# Designing a minibinder against YbaK

The target was the Cys-tRNA(Pro)/Cys-tRNA(Cys) deacylase YbaK.

Target sequence: MKNNFSETPLLVFLRQQQIAHRLLLQDKPANTIEEAAKLRGIRPCQMVKCILLRDMDNQYALACVPGHLSVDPKKVRAHLGWKRMTCASSEHVWQITGYQTGTVTPLLLKTPLPVLFDPAIQNEQEITISSGHLMAGIAMSSRDLVTLVNPVFTVIHRNNPQ

Starting binder, 64 residues: SFQEFYREFLELLEEKEGGPSLEDLEELLKKFPGIDKKVLQAFFRFWQEQQEEKKKKKKKKKKQ

The predicted pose of the binder on its target:
Amino acid sequence: MKNNFSETPLLVFLRQQQIAHRLLLQDKPANTIEEAAKLRGIRPCQMVKCILLRDMDNQYALACVPGHLSVDPKKVRAHLGWKRMTCASSEHVWQITGYQTGTVTPLLLKTPLPVLFDPAIQNEQEITISSGHLMAGIAMSSRDLVTLVNPVFTVIHRNNPQ
Amino acid sequence: SFQEFYREFLELLEEKEGGPSLEDLEELLKKFPGIDKKVLQAFFRFWQEQQEEKKKKKKKKKKQ
């Protein structure tokens, strides 16, 4: 059975760039990373979770970690030399990235901004990112993603759960 | 480039309440001759679906 959603801009981009990828369809929405991984038939550590952070001067950065880890905003601001950071609002997520909350991915960002990858993303040869649609993920090589994104690598995950 | 085309497409969407006209879209394609018309059609269709989802969310919120 095919899903009847329009091809997303990111899927069009990957096809145009001839980047090997697989579409991971799900038949219902997911509320958590664990649920999404289960529906897509992958492990949470293969997912690249992207969080838009904002500091007190309204500077934005995209912090990306494997799905089983959490972003530590203190490590992000320490690396950037920025002020206290919080998660951006849903409205700002759309305005800054061009994606809805829950579909943010580090490619085709509307606004240029720093993209930070936790090194743990490279622990998996194949990873997944959002397609830009809540019902679909994209599996691709971590190497290809890194080449396309050209991120800054720095440890930004929390040491402890929660 | 593809990323520049996409960024300008998004800016065009924000400039026009009610969405871009056919002429607006044709002008965009002229600025980026390496971009297939089918690519623009795919982008516009996706945007229209996102707008319909926003309307559904607003209707759910008002039912409270």

All structures and binding outcomes here were predicted by computation, and none came from an assay.

## The binder's first and third helices

The first variant changed serine 1 to aspartate, leucine 13 to methionine, alanine 42 to isoleucine and lysine 54 to tyrosine. It was a better predicted binder, and all four changes entered the working design. Positions 1 and 13 made no lasting contact before or after. In helix 3, Ala42 had only grazed the target, whereas the larger Ile42 packed against its Glu7, Thr8 and Val12. Tyr54 rested on the target's Glu91 and Trp94, replacing a lysine with little contact, and binder Gln50 gained contacts with Trp94 and Gln100.

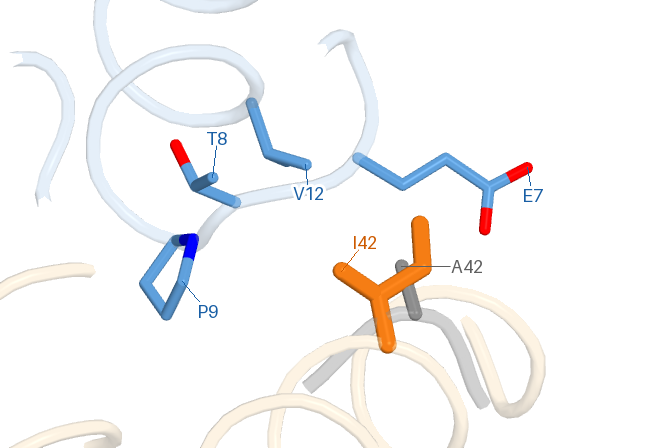
Alanine 42 to isoleucine beside target Glu7, Thr8, Pro9 and Val12, with the old side chain gray, the new one orange and the target blue. Dashes in these pictures mark polar contacts in a single prediction; some don't hold up in repeat predictions, and the text doesn't count them.

Changing leucine 10 to phenylalanine and phenylalanine 46 to arginine gave a far poorer predicted binder, with no reliable placement on the target. Leu10 had lain against target Lys110, and Phe46 against Thr8, Pro9, Gly132 and His133. A charged arginine probably suited that enclosed site badly, though the bulkier residue at 10 may also have interfered.

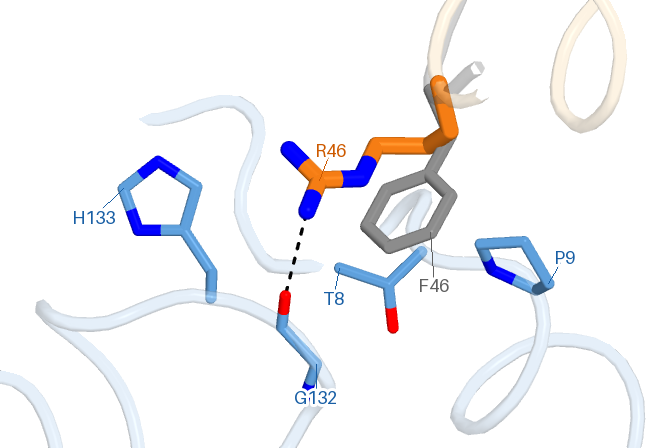
Phenylalanine 46 to arginine among target Thr8, Pro9, Gly132 and His133.

The next variant combined phenylalanine 2 to asparagine, leucine 10 to aspartate, isoleucine 42 to histidine and tryptophan 47 to methionine. It was far inferior by the score, and its binding geometry was uncertain. All four original residues had packed on the target, Phe2 against Val12, Phe13, Gln16 and Leu108, and Trp47 against Trp94. Making three of them polar plausibly removed too much hydrophobic surface.

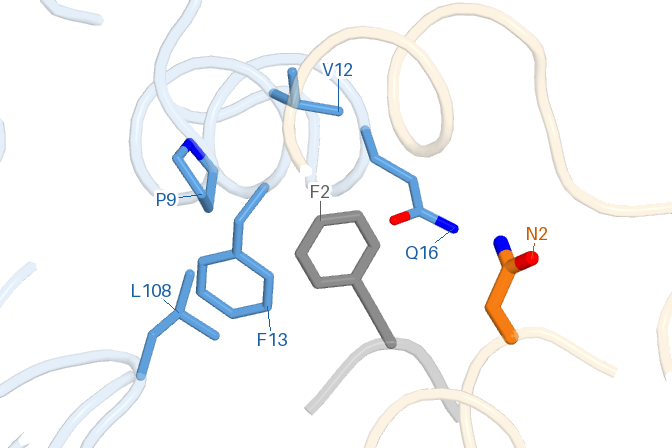
Phenylalanine 2 to asparagine, overlaid on the earlier pose, near target Val12, Phe13, Gln16 and Leu108.

With glutamine 3 to threonine, isoleucine 42 to glutamine, phenylalanine 43 to aspartate and lysine 57 to aspartate, the binder was predicted to bind much more weakly. No dependable complex emerged. Ile42 and Phe43 had covered the target's Val12 and Pro9, nonpolar side chains that offer an amide or carboxylate no hydrogen-bonding partner. That mismatch was a likely, though untested, explanation.

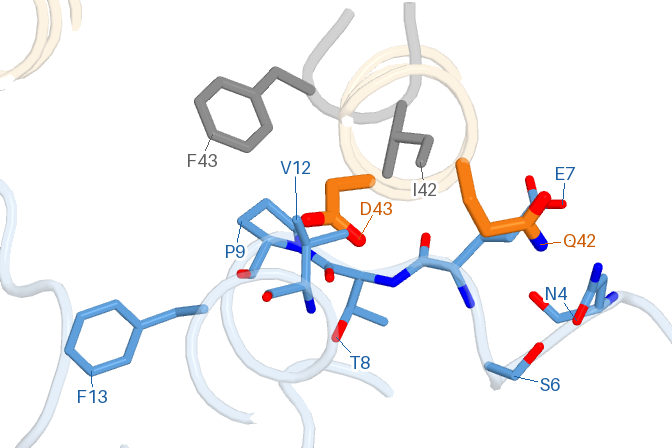
Isoleucine 42 to glutamine and phenylalanine 43 to aspartate, overlaid on the earlier pose, near target Glu7, Pro9 and Val12.

Tyrosine 6 to valine, together with leucine 10 to methionine, made a poorer predicted binder. Met10 still lay against target Lys110. Tyr6 had spanned the target's Pro9 and Leu108, but the short valine reached only Leu108, and binder Arg7 lost its hydrogen bond to the backbone of target Leu109. New contacts from binder Trp47 apparently did not compensate.

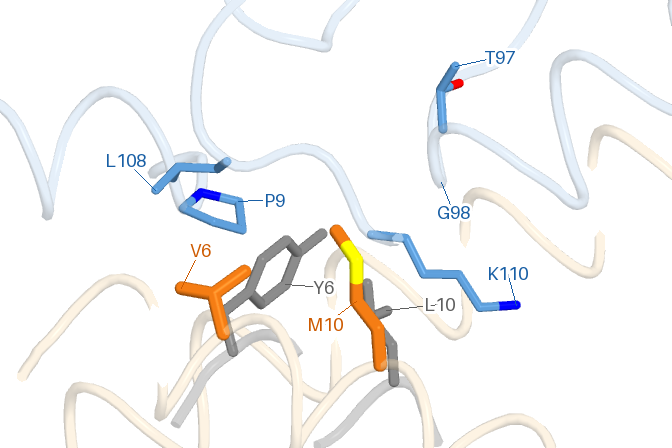
Tyrosine 6 to valine and leucine 10 to methionine near target Pro9, Leu108 and Lys110.

## Around the target's Pro9 and Trp94

Another variant returned isoleucine 42 to alanine and tyrosine 54 to lysine, and was inferior by the score. The binder shifted, Ala42 hardly reached target Glu7 and Val12, and Lys54 touched Trp94 but not Glu91. Binder Gln50 also lost its packing on Trp94. Since Asp1 and Met13 remained, this comparison supported the value of Ile42 and Tyr54 as a pair, without separating them.

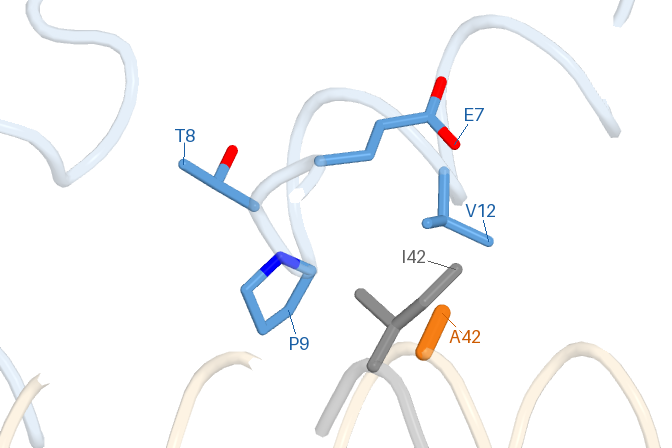
Isoleucine 42 to alanine beside target Glu7, Thr8, Pro9 and Val12.

Changing phenylalanine 46 to tyrosine and tryptophan 47 to tyrosine produced a binder predicted to bind more tightly, and both changes were carried forward. Tyr46 kept a ring against target Thr8, Pro9 and Gly132, giving up His133 but adding a hydrogen bond to the Gly132 backbone. Tyr47 packed on target Trp94 as the tryptophan had, and binder Lys57 gained a hydrogen bond to Gln100. A hydroxyl that found a partner while preserving ring packing may explain part of the gain.

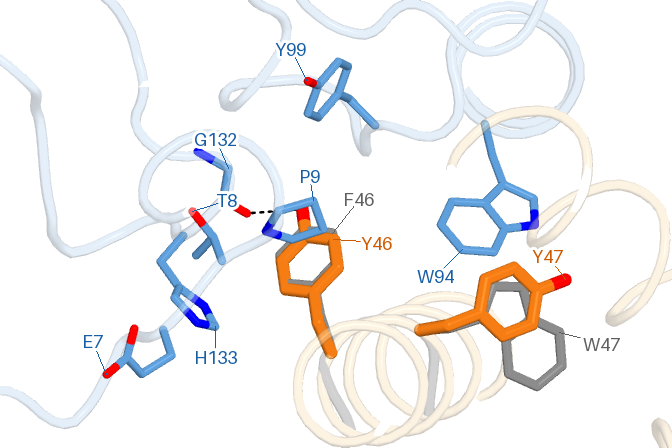
Phenylalanine 46 and tryptophan 47, each changed to tyrosine, near target Pro9, Trp94 and Gly132.

## The target's Phe13, Leu108 and Gln100

A variant with phenylalanine 2 to methionine, tyrosine 6 to phenylalanine, glutamate 49 to isoleucine and glutamate 53 to threonine was a poorer predicted binder. Met2 lost target Val12 and Leu108, and Phe6 exchanged Pro9 for Leu109. Positions 49 and 53 had little contact either way, but the binder's Gln50 and Lys57 each lost a hydrogen bond to target Gln100. Any of these losses could have contributed.

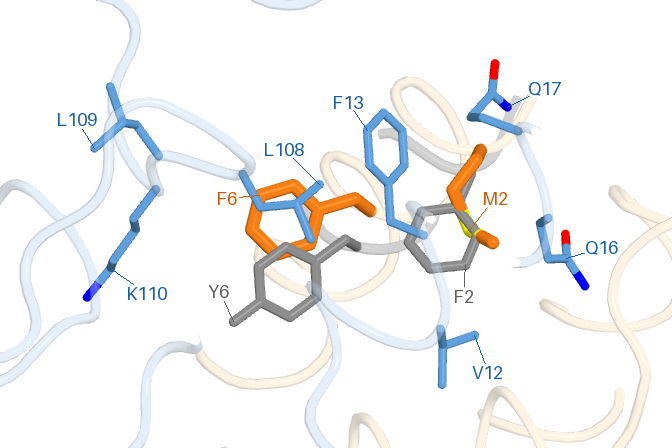
Phenylalanine 2 to methionine and tyrosine 6 to phenylalanine near target Val12, Phe13, Gln16 and Leu108.

Phenylalanine 2 to isoleucine with isoleucine 42 to valine was about equal by the score, and the working design stood. Ile2 retained only target Phe13, while Val42 held Glu7 and Val12 and added Thr8. The contacts did not explain why so much packing at position 2 could be spared.

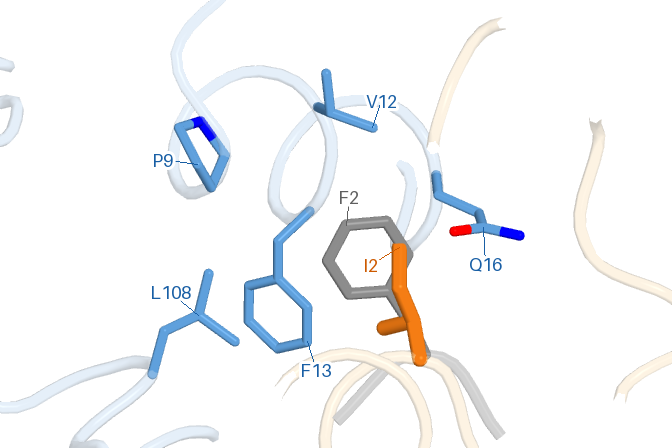
Phenylalanine 2 to isoleucine beside target Val12, Phe13, Gln16 and Leu108.

When phenylalanine 2 to tyrosine was paired with glutamine 50 to lysine, the variant was predicted to bind far more weakly. Gln50 had packed on target Trp94 and hydrogen-bonded to Gln100, but Lys50 held neither. The binder moved, leaving Tyr2 on target Val12 alone. An amide can both donate and accept hydrogen bonds, whereas a lysine side chain only donates, which may have mattered here.

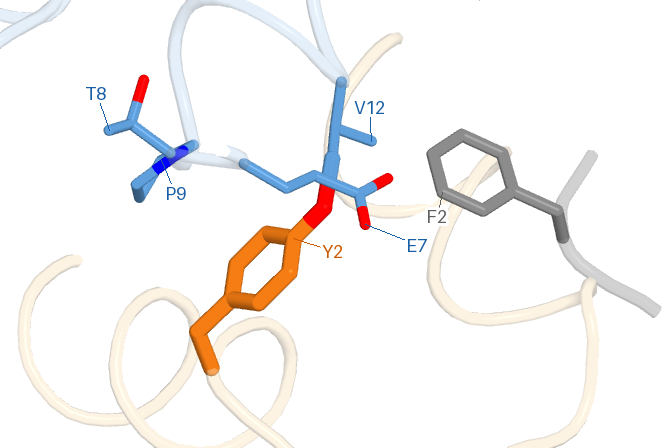
Phenylalanine 2 to tyrosine, with the old binder overlaid on the new pose, near target Glu7, Thr8, Pro9 and Val12.

Glutamate 53 to aspartate and tyrosine 54 to histidine left predicted binding essentially unchanged and were not kept. Position 53 still only brushed target Gln100. His54 preserved ring packing on the target's Glu91 and Trp94 and hydrogen-bonded to Glu91, which also formed a salt bridge with binder Lys58. Such polar contacts may earn little where water competes for them.

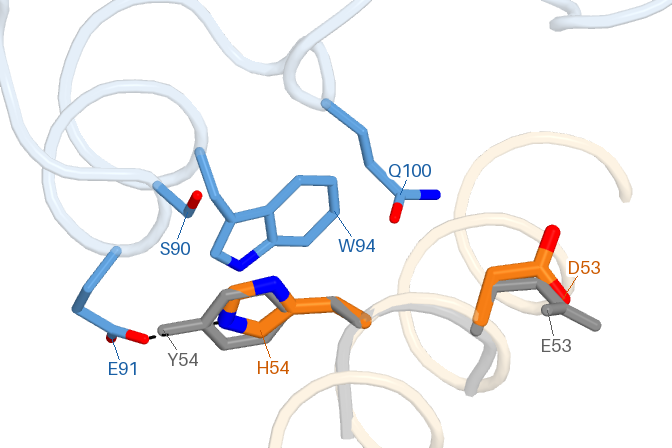
Tyrosine 54 to histidine and glutamate 53 to aspartate near target Glu91, Trp94 and Gln100.

## Helix 1 and the target's Pro9

The pairing of tyrosine 6 to serine and phenylalanine 43 to isoleucine was far inferior by the score and could not be placed with confidence. Both rings had rested on target Pro9, and Tyr6 also on Leu108. Proline packs well against aromatic faces, so removing both probably cost a central contact.

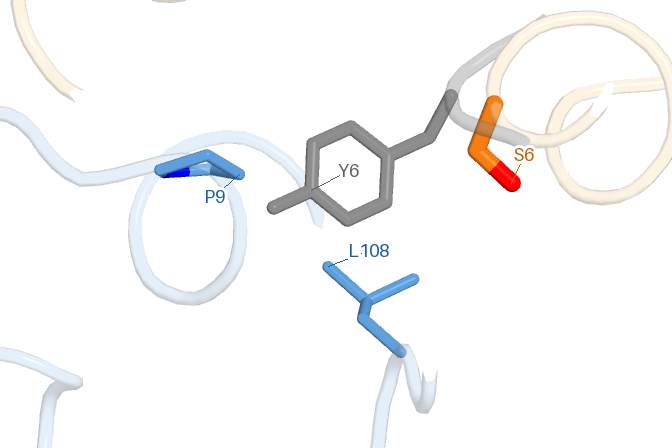
Tyrosine 6 to serine, overlaid on the earlier pose, beside target Pro9 and Leu108.

A variant carrying phenylalanine 2 to tyrosine and glutamine 51 to glutamate was neither a better nor a poorer predicted binder, and was set aside. Tyr2 kept the phenylalanine's contacts and hydrogen-bonded to the backbone of target Pro9, while Glu51 moved against Trp94. Because tyrosine was tolerated here, Lys50 became the likelier cause of the earlier large drop.

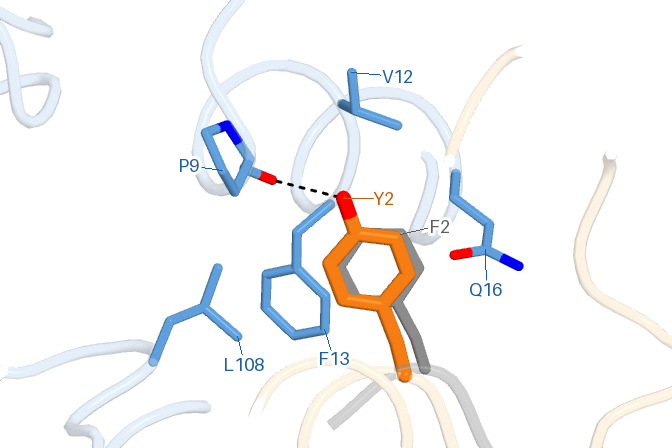
Phenylalanine 2 to tyrosine among target Pro9, Val12, Phe13, Gln16 and Leu108.

Changing tyrosine 6 to glutamate and glutamate 49 to leucine yielded a much poorer predicted binder. Position 49 remained marginal. Glu6 lost target Pro9 and put a charge against Leu108, while binder Arg7 lost its bond to the Leu109 backbone and Tyr47 left Trp94. The glutamate was the likelier cause, given its nonpolar surroundings.

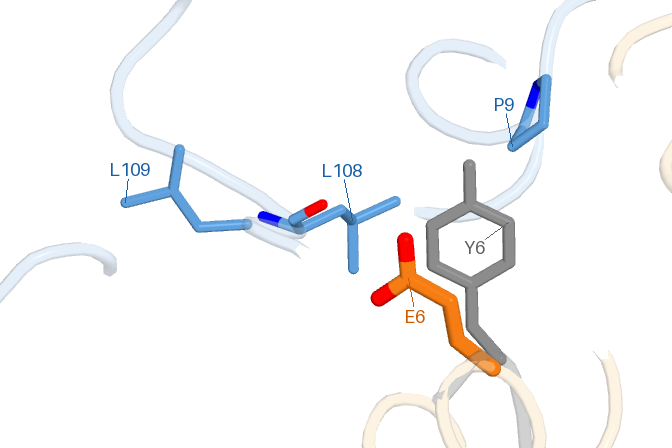
Tyrosine 6 to glutamate near target Pro9, Leu108 and Leu109.

## The far end of helix 3 and the periphery

With glutamate 53 to alanine and tyrosine 54 to phenylalanine, the variant was predicted to bind about as tightly as the working design, which was retained. Ala53 barely met target Gln100, and Phe54 packed on Glu91 and Trp94 just as tyrosine had. The ring therefore seemed to matter more than its hydroxyl.

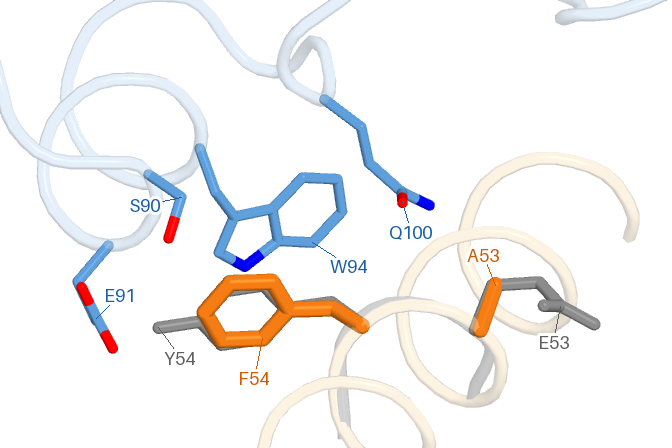
Tyrosine 54 to phenylalanine and glutamate 53 to alanine near target Glu91, Trp94 and Gln100.

Glycine 19 to asparagine and lysine 60 to isoleucine made no clear difference by the score and were dropped. Neither the loop position nor the helix 3 position contacted the target steadily, before or after.

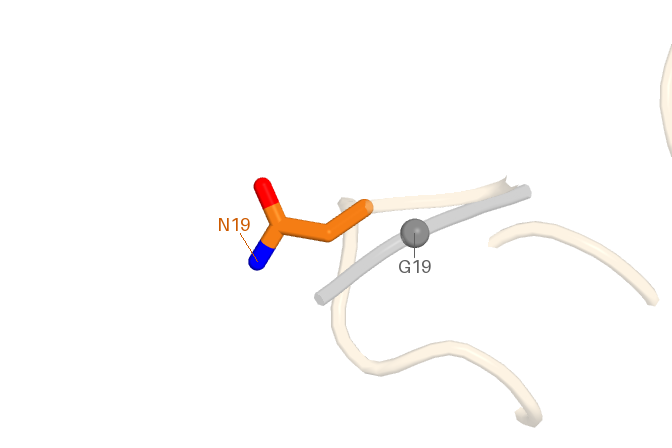
Glycine 19 to asparagine, with no target residue close enough to draw.

Changing glutamate 53 to isoleucine and lysine 58 to methionine gave a better predicted binder, which became the working design. Ile53 packed against target Gln100, which glutamate had only skimmed, and Met58 lay against Glu91, where lysine had made no steady contact. Polar side chains have nonpolar stems, and covering these probably extended the interface, although neither change was tried alone.

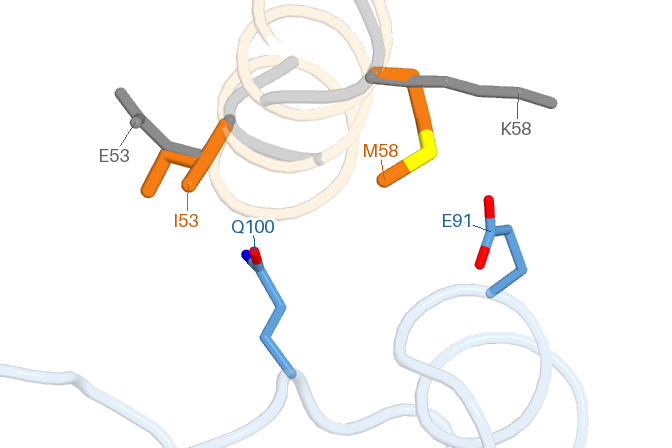
Glutamate 53 to isoleucine and lysine 58 to methionine beside target Gln100 and Glu91.

## The whole interface

That last variant was the best overall, a far better predicted binder than the starting design, with a confidently modelled interface.

Final binder: DFQEFYREFLELMEEKEGGPSLEDLEELLKKFPGIDKKVLQIFFRYYQEQQEIYKKKMKKKKKQ

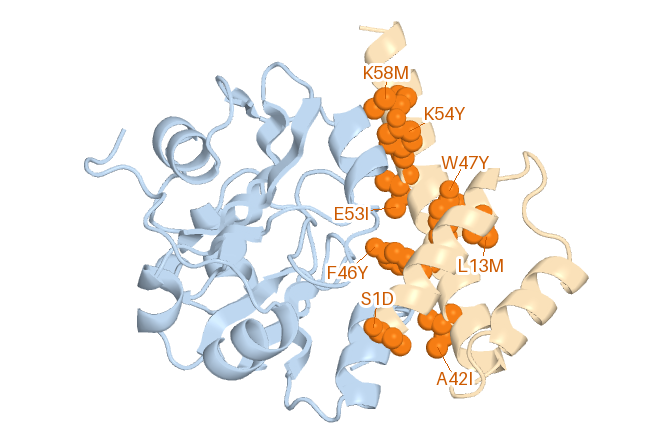
The final complex, with the target pale blue, the binder pale orange and side chains that differ from the start as orange spheres.

Around the target's Pro9, Val12 and Leu108, the predictions favored hydrophobic cover: rings at binder positions 6, 43 and 46, a branched aliphatic residue at 42, and phenylalanine, tyrosine or isoleucine at 2. Tyr46 could also hydrogen-bond to the target's Gly132 backbone. Beside this patch, binder Leu10 and Glu14 met target Lys110 through packing and a salt bridge.

Around the target's Glu91, Trp94 and Gln100, they favored aromatics at binder positions 47 and 54, glutamine at 50 and nonpolar side chains at 53 and 58, with Lys57 and Lys61 supplying polar contacts.

They disfavored charged or small polar residues on the hydrophobic patch, lysine at 50, and replacing Tyr6, which accompanied a loss every time. Because changes always came in groups, these preferences for individual positions remained inferences.